# Designing a minibinder for a replication initiator A protein

The target is a replication initiator A N-terminal domain-containing protein from Eubacteriales, possibly just one domain of it.

Target sequence: MRDPLYFYEDESYEADENAILIPKELVFTEAFAKLPGDAQILYFVMLEYLNDAEEKGWIDEEGKLYIEFPIQEIMNLLHCSERKAIRLLEELDEQKGLGLIKKKTQGGKKPNRLYLKPLAKVLKELKEK

Starting binder sequence: PKEEMEEIEKFLEKLAEAHEEAYAWKEVKKIDDYVYVYFSLSFLLGGKWYRLEIEYVYKKDDQ

A model of the two together, with the target as the first chain:
């Protein structure tokens, strides 16, 4: 049984000519518009990572797609501190932020798994609050 | 639709300002009674080019 708040293998994010397709409704969503610009950029880069998830083998035991984006890679990409990279993730996360992503910790020294929620479902949840 | 499209343009312009190299453009297709506007932003981050695309569709008789 599939959870609608996850992407599964064979349900890859739709791209046209390697473009990240953003629904216009996201631009008009106040909660998203209030995010810092770096958080918005990080989210868009995560969508691009998701397009490569199957090729990278980022498929969990239930067939859900995830990405790996270690804190160090975020710091290098955005030229920011570790504290800021953590804060940006928190702004996107479902526990302290908008709920665009869900972080799953993997014990040991394994990277965290970041699950992106399908945009149509997230936008619906943000409107229904 | 004019105000909403201006908001989309401003959103992309703001993102573009935060990058050392970025290009924004739009493409218009008119099919039957509808106008399809594709707003694009290409930007360089961490040595890689990313491209965003936002589609806006409206009917020609809407003013």
């Amino acid at each position: 049984m599939r959870d609608p708040l996850y992407f599964y293998e064979d349900e890859s994010y739709e791209a046209d000519e390697n473009a990240i397709l953003i629904p216009k409704e996201l631009v008009f969503t106040e909660a998203f518009a209030k995010l810092p610009g770096d958080a918005q950029i990080l989210y868009f880069v995560m969508l691009e990572y998701l397009n490569d998830a199957e090729e990278k083998g980022w498929i969990d035991e239930e067939g859900k797609l995830y990405i790996e984006f270690p804190i160090q890679e975020i710091m290098n990409l955005l030229h920011c501190s570790e504290r800021k990279a953590i804060r940006l993730l928190e702004e996107l996360d479902e526990q302290k932020g908008l709920g665009l992503i869900k972080k799953k910790t993997q014990g040991g020294k394994k990277p965290n798994r970041l699950y992106l929620k399908p945009l149509a479902k997230v936008l619906k949840e943000l409107k229904e609050k | 639709p004019k105000e909403e499209m201006e908001e989309i343009e401003k959103f992309l312009e703001k993102l573009a300002e935060a990058h050392e190299e970025a290009y924004a453009w739009k493409e218009v297709k008119k099919i039957d009674d509808y106008v399809y506007v594709y707003f694009s932003l290409s930007f360089l981050l961490g040595g890689k080019w990313y491209r965003l695309e936002i589609e806006y569709v409206y009917k020609k008789d809407d003013q």

All structures and binding effects here are computed, not measured.

## The strand pairing and the helix beside it

Q: With the starting binder as the parent sequence, what comes of valine in place of Ala18 and glutamine in place of Glu53?

A: Computed binding holds level, so the parent sequence stays. Neither residue at helix position 18 touches the target steadily. Gln53 removes a like charge near target Asp16 and loses contact with Leu21, but keeps the backbone hydrogen bonds pairing the binder's third strand with target Ile20 and Ile22.

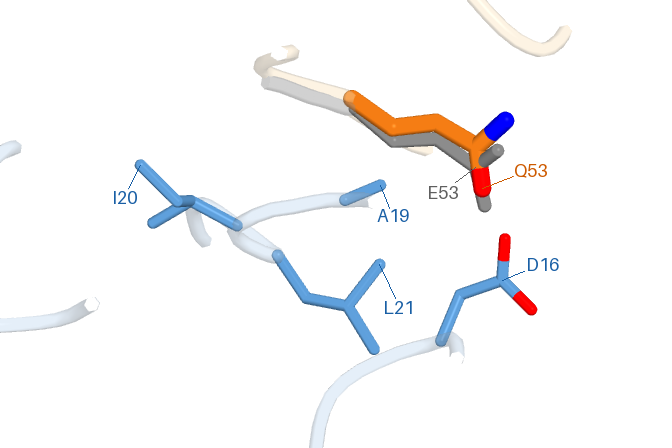
Glutamine in place of Glu53 near target Asp16, Ile20 and Leu21, with the old side chain gray, the new one orange and target residues blue. Here and below, any dashes link polar atoms that lie close in one sampled model; a bond that most other predictions lack is treated as absent in the text.

Q: What about phenylalanine in place of His19 and histidine in place of Lys48?

A: Predicted affinity falls sharply, and no reliable bound arrangement emerges. His19, in a loop, rested on target Ile41, while Lys48 formed a salt bridge with target Glu48. Either swap could be responsible.

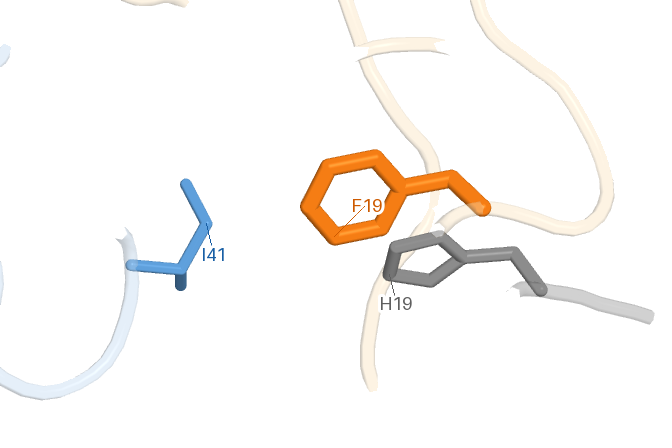
Phenylalanine in place of His19, beside target Ile41.

## Around target Phe44

Q: How does a candidate fare with aspartate in place of Leu15 and methionine in place of Leu52?

A: Computed binding goes down. Leu15, on the helix, covered target Ile41 and Phe44; aspartate touches Gln40 and Ile41 but leaves Phe44. Met52 retains leucine's contacts and adds target Ile22, so the likelier cause is a charge set against a hydrophobic surface.

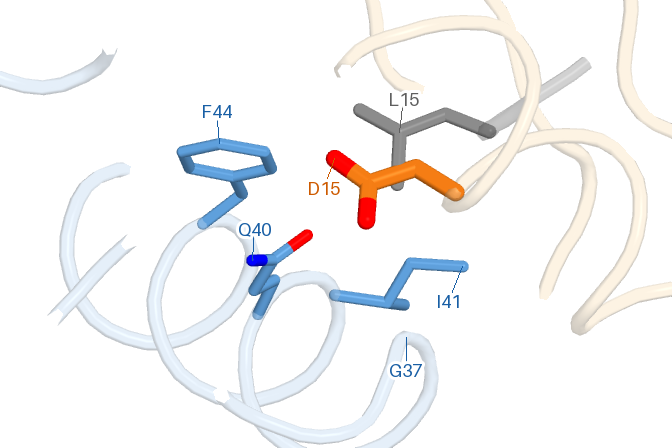
Aspartate in place of Leu15, with target Gln40, Ile41 and Phe44.

Q: And serine in place of Gly46 with lysine in place of Leu52?

A: The result is a large predicted loss. Ser46 hydrogen-bonds to the backbone of target Asn76. Lys52 bonds to the target's Phe44 backbone and pairs with its Glu48, which binder Lys48 gives up. These bonds may not repay burying a charge among target Ile20, Ile22 and Phe44, though losing the loop's flexible glycine could also matter.

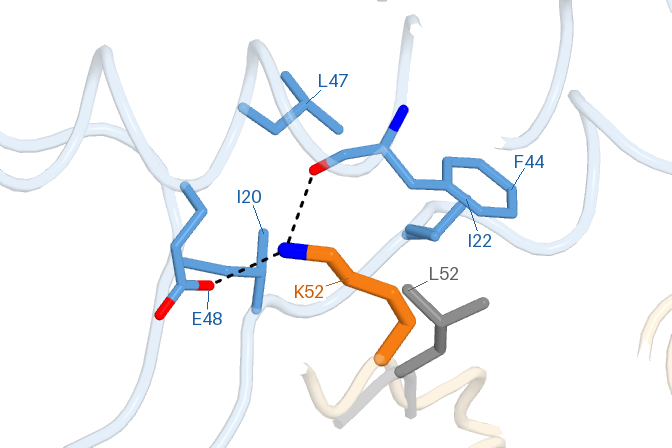
Lysine in place of Leu52, among target Ile20, Ile22, Phe44 and Glu48.

Q: What follows from aspartate in place of Glu7 and isoleucine in place of Leu52?

A: Predicted affinity is essentially unchanged. Ile52 sits against target Ile20 and Phe44 as leucine did, consistent with a site that suits hydrophobic side chains. The shorter Asp7 only grazes target Phe28, which Glu7 leaned on.

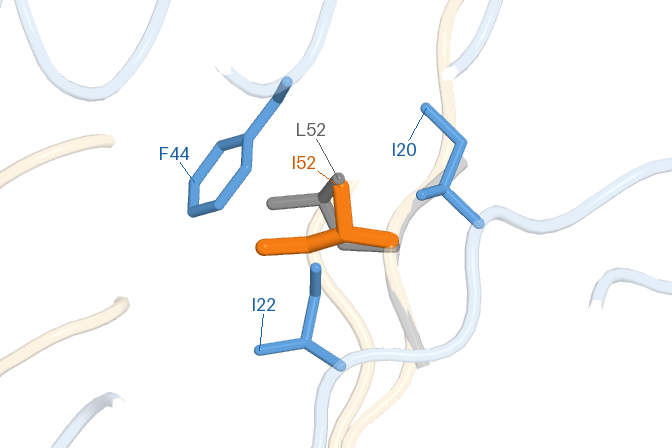
Isoleucine in place of Leu52, with target Ile20, Ile22 and Phe44.

Q: What happens with isoleucine in place of Glu4 and tyrosine in place of Phe43?

A: The modelled interaction stays about as strong. Ile4 still meets target Phe28, and Tyr43 keeps an aromatic ring on target Ile41. The binder's Lys48 salt bridge and the contact between Leu52 and target Ile20 disappear without evident cost.

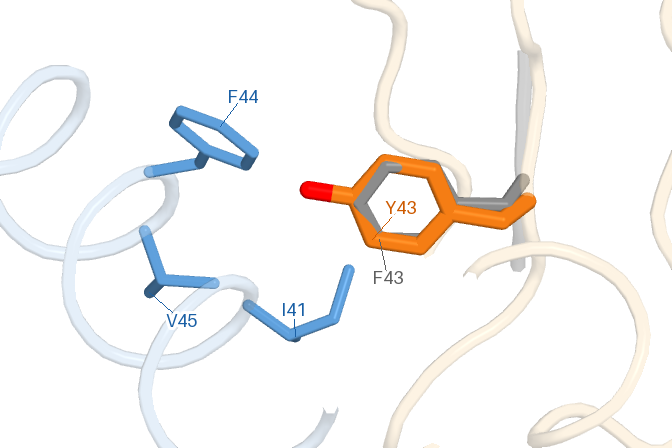
Tyrosine in place of Phe43, near target Ile41, Phe44 and Val45.

## The third strand and the start of the helix

Q: What do histidine in place of Arg51 and glutamine in place of Glu53 do?

A: Computed binding barely moves. His51 adds target Asn18 to its contact with Ala19, and Gln53 again removes the like charge near Asp16. Both keep their backbone hydrogen bonds, which probably matter more here than side-chain charge.

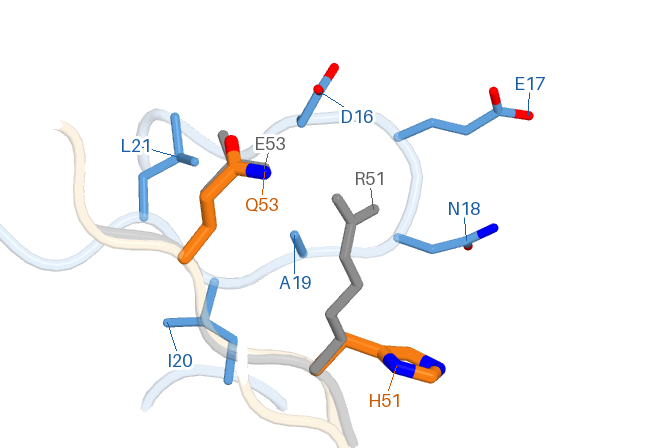
Histidine in place of Arg51 and glutamine in place of Glu53, along target Asp16 to Leu21.

Q: How about two charge reversals, arginine in place of Glu7 and glutamate in place of Lys48?

A: Together they are computed to be neutral. Arg7 lies on target Phe28 as glutamate did. The new glutamate makes no lasting target contact, suggesting that the salt bridge it replaces is dispensable.

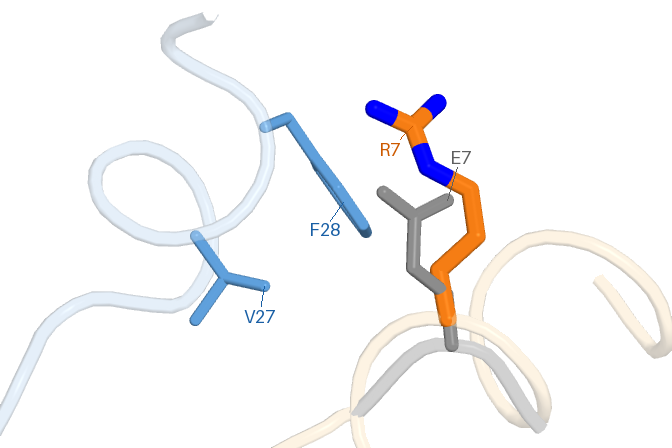
Arginine in place of Glu7, beside target Val27 and Phe28.

Q: What is the effect of glutamine in place of Ile8 and asparagine in place of Glu53?

A: The modelled interaction gets much weaker, with no dependable placement of the binder. Ile8 offered target Phe28 a hydrophobic partner, whereas glutamine is polar. Asparagine generally suits strands poorly and might disturb the pairing with target Ile20 and Ile22. Either or both could explain this.

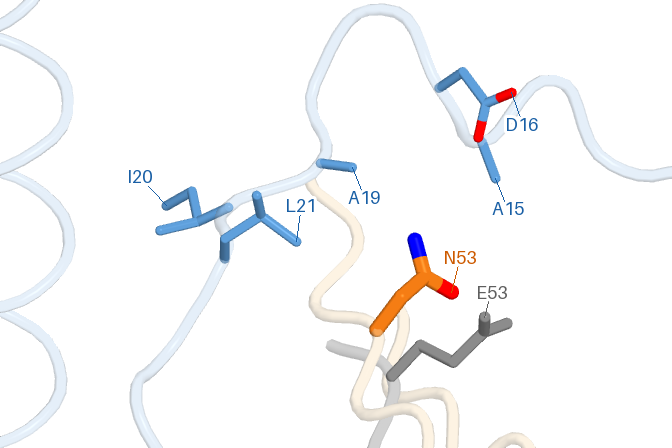
Asparagine in place of Glu53, near target Asp16, Ile20 and Leu21.

## The loop after the helix and the second strand

Q: How does a candidate do with alanine in place of His19 and asparagine in place of Ser40?

A: Predicted affinity rises, and this becomes the parent sequence. Ala19 only brushes target Ile41, and position 40 has no steady target contact before or after. Elsewhere, binder Lys14 gains hydrogen bonds to the backbone of target Ala33 and Leu35 and rests on Pro36, while the Lys48 salt bridge lapses. A smaller residue 19 may let the helix settle differently, but neither swap is tested alone.

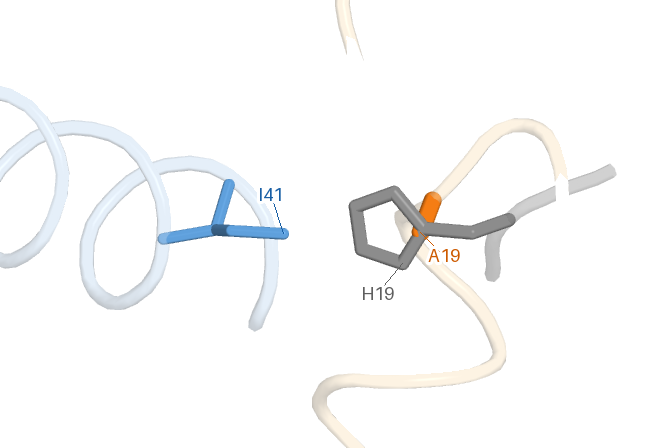
Alanine in place of His19, beside target Ile41.

## Along target Ile20 to Phe28

Q: What comes of leucine in place of Glu53 and glutamate in place of Val57?

A: Computed binding matches that of the new parent sequence, which is kept. Leu53 preserves the backbone pairing and the contact with target Leu21. Position 57 hardly reaches target Lys24 with either side chain.

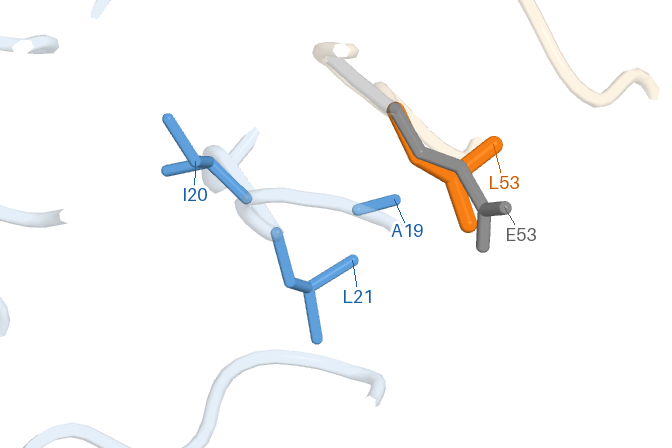
Leucine in place of Glu53, with target Ala19, Ile20 and Leu21.

Q: And tyrosine in place of Glu4 with leucine in place of Ile8?

A: There is no clear predicted change. Both still rest on target Phe28, and Leu8, hydrophobic like its predecessor, also reaches Val27. Binder Leu15 meanwhile slips off target Ile41.

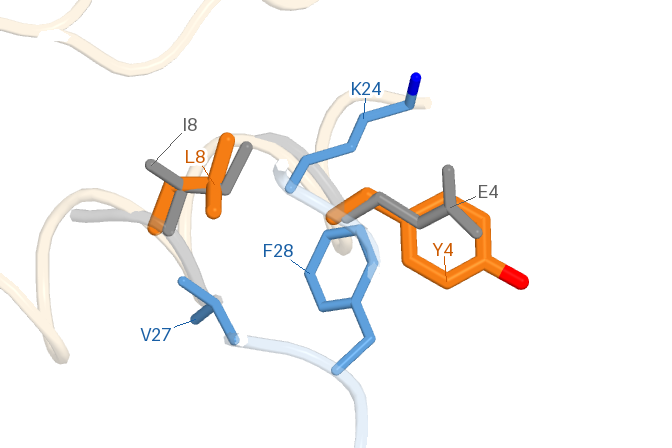
Tyrosine in place of Glu4 and leucine in place of Ile8, near target Lys24, Val27 and Phe28.

Q: What about arginine in place of Phe43 and asparagine in place of Ile54?

A: The pair is computed to be strongly unfavorable, leaving the binder's position uncertain. Phe43 covered target Ile41, and Ile54 lay against target Ile22 and Lys24. Each swap makes a hydrophobic strand position polar, which could harm both the interface and the binder's fold.

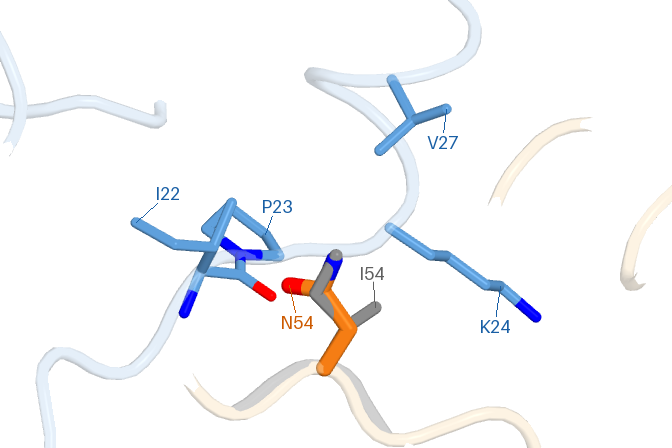
Asparagine in place of Ile54, overlaid on the parent sequence's pose, near target Ile22, Lys24 and Val27.

## Facing the target's helices

Q: What happens with valine in place of Ala18 and aspartate in place of Glu20?

A: Computed binding goes up, and both swaps enter the parent sequence. Ala18 had come to touch target Gly37; the bulkier valine also reaches Asp38 and Ile41. Asp20 keeps glutamate's hydrogen bond to target His79, and the Lys48 salt bridge returns. Valine made no steady contact in the first candidate, so any benefit from it may depend on the intervening swaps or on Asp20.

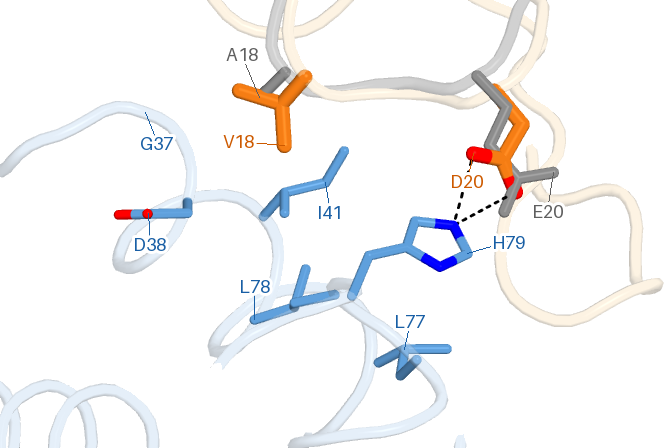
Valine in place of Ala18 and aspartate in place of Glu20, with target Gly37, Asp38, Ile41 and His79.

Q: What follows from valine in place of Phe11 and tryptophan in place of Val57?

A: Predicted affinity falls. Phe11 spanned target Val27, Phe32 and Phe44, but valine reaches only Val27, and the Lys48 salt bridge also goes. Trp57 remains marginal to target Lys24, so the missing aromatic ring is the more plausible cause.

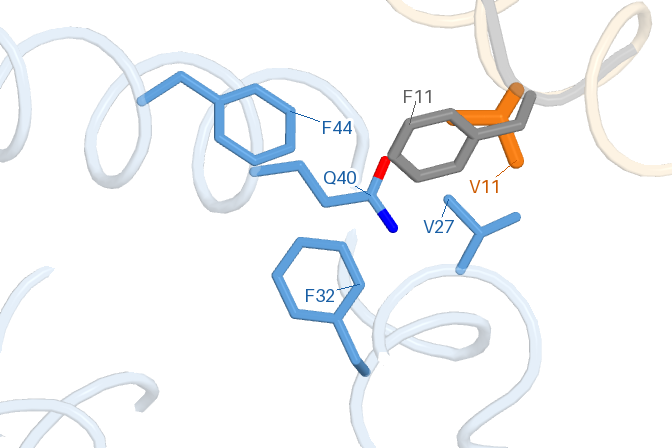
Valine in place of Phe11, with target Val27, Phe32 and Phe44.

Q: How do alanine in place of Glu7 and leucine in place of Tyr50 fare?

A: The modelled interaction gets weaker. Ala7 scarcely touches target Phe28, but the same was true of the tolerated Asp7. Suspicion therefore leans toward Leu50, which keeps tyrosine's contact with target Glu48 but loses Val45.

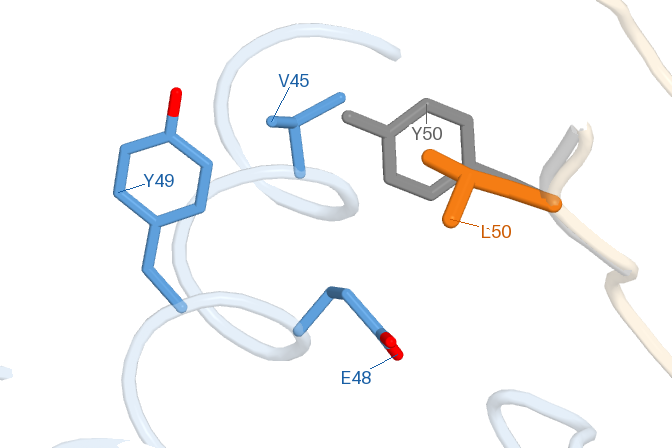
Leucine in place of Tyr50, near target Val45, Glu48 and Tyr49.

Q: What comes of lysine in place of Glu4 and tyrosine in place of Leu45?

A: They bring a predicted loss. Lys4 still meets target Phe28. Tyr45 keeps leucine's contacts with target Ile41 and Leu77, adds Leu78 and hydrogen-bonds to Asp38. However, binder Lys14 comes off target Pro36 and Gly37, and Leu15 off Ile41, so the larger ring may nudge the helix away.

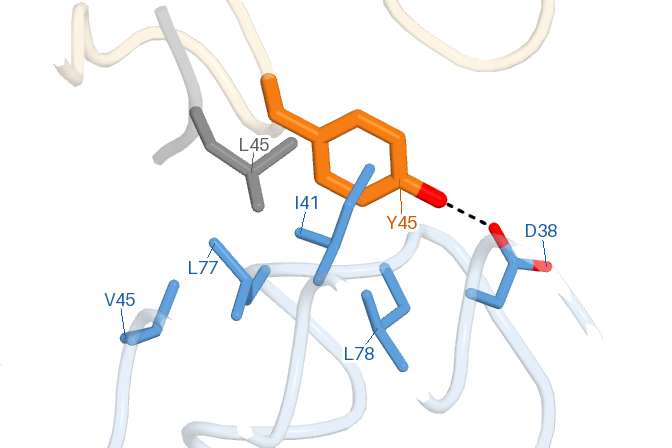
Tyrosine in place of Leu45, with target Asp38, Ile41, Leu77 and Leu78.

## What this target wants

The best design carries Val18, Ala19, Asp20 and Asn40. Its predicted affinity exceeds the starting binder's, and its interface is modelled with confidence.

Final binder sequence: PKEEMEEIEKFLEKLAEVADEAYAWKEVKKIDDYVYVYFNLSFLLGGKWYRLEIEYVYKKDDQ

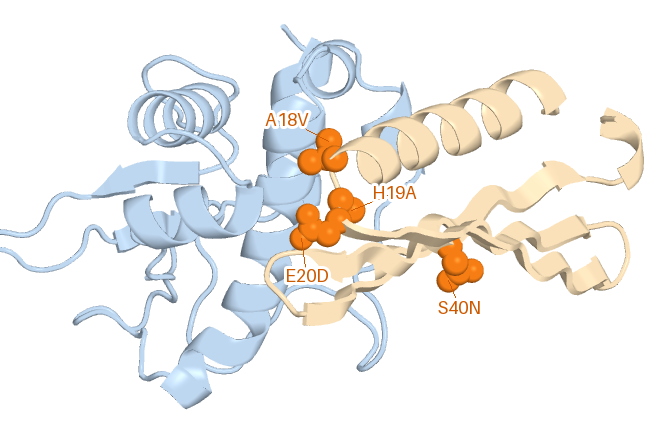
The final complex, with the target pale blue, the binder pale orange and side chains that differ from the start as orange spheres.

The predictions favor a binder that pairs a strand with target Ile20 and Ile22, through the backbone of its residues 51 and 53, while covering target Val27, Phe28, Phe32, Ile41 and Phe44 with hydrophobic side chains. Since the swaps come in pairs, preferences at single positions are inferences.

On the binder, they favor aromatic rings at 11, 43 and 50, and aliphatic side chains at 8, 15, 45, 52 and 54. Val18 with a small residue at 19 suits the surface around target Gly37 and Ile41, Lys14 supplies hydrogen bonds to the target backbone, and Asp20 reaches target His79. Binder positions 4, 7, 51 and 53 accept several chemistries, and the Lys48 salt bridge appears optional.

The predictions argue against polar or charged residues in the hydrophobic contacts, against shrinking Phe11 or Tyr50, and more tentatively against added bulk at 19 or 45 and asparagine in the pairing strand. Extra hydrogen bonds do not by themselves bring a predicted gain.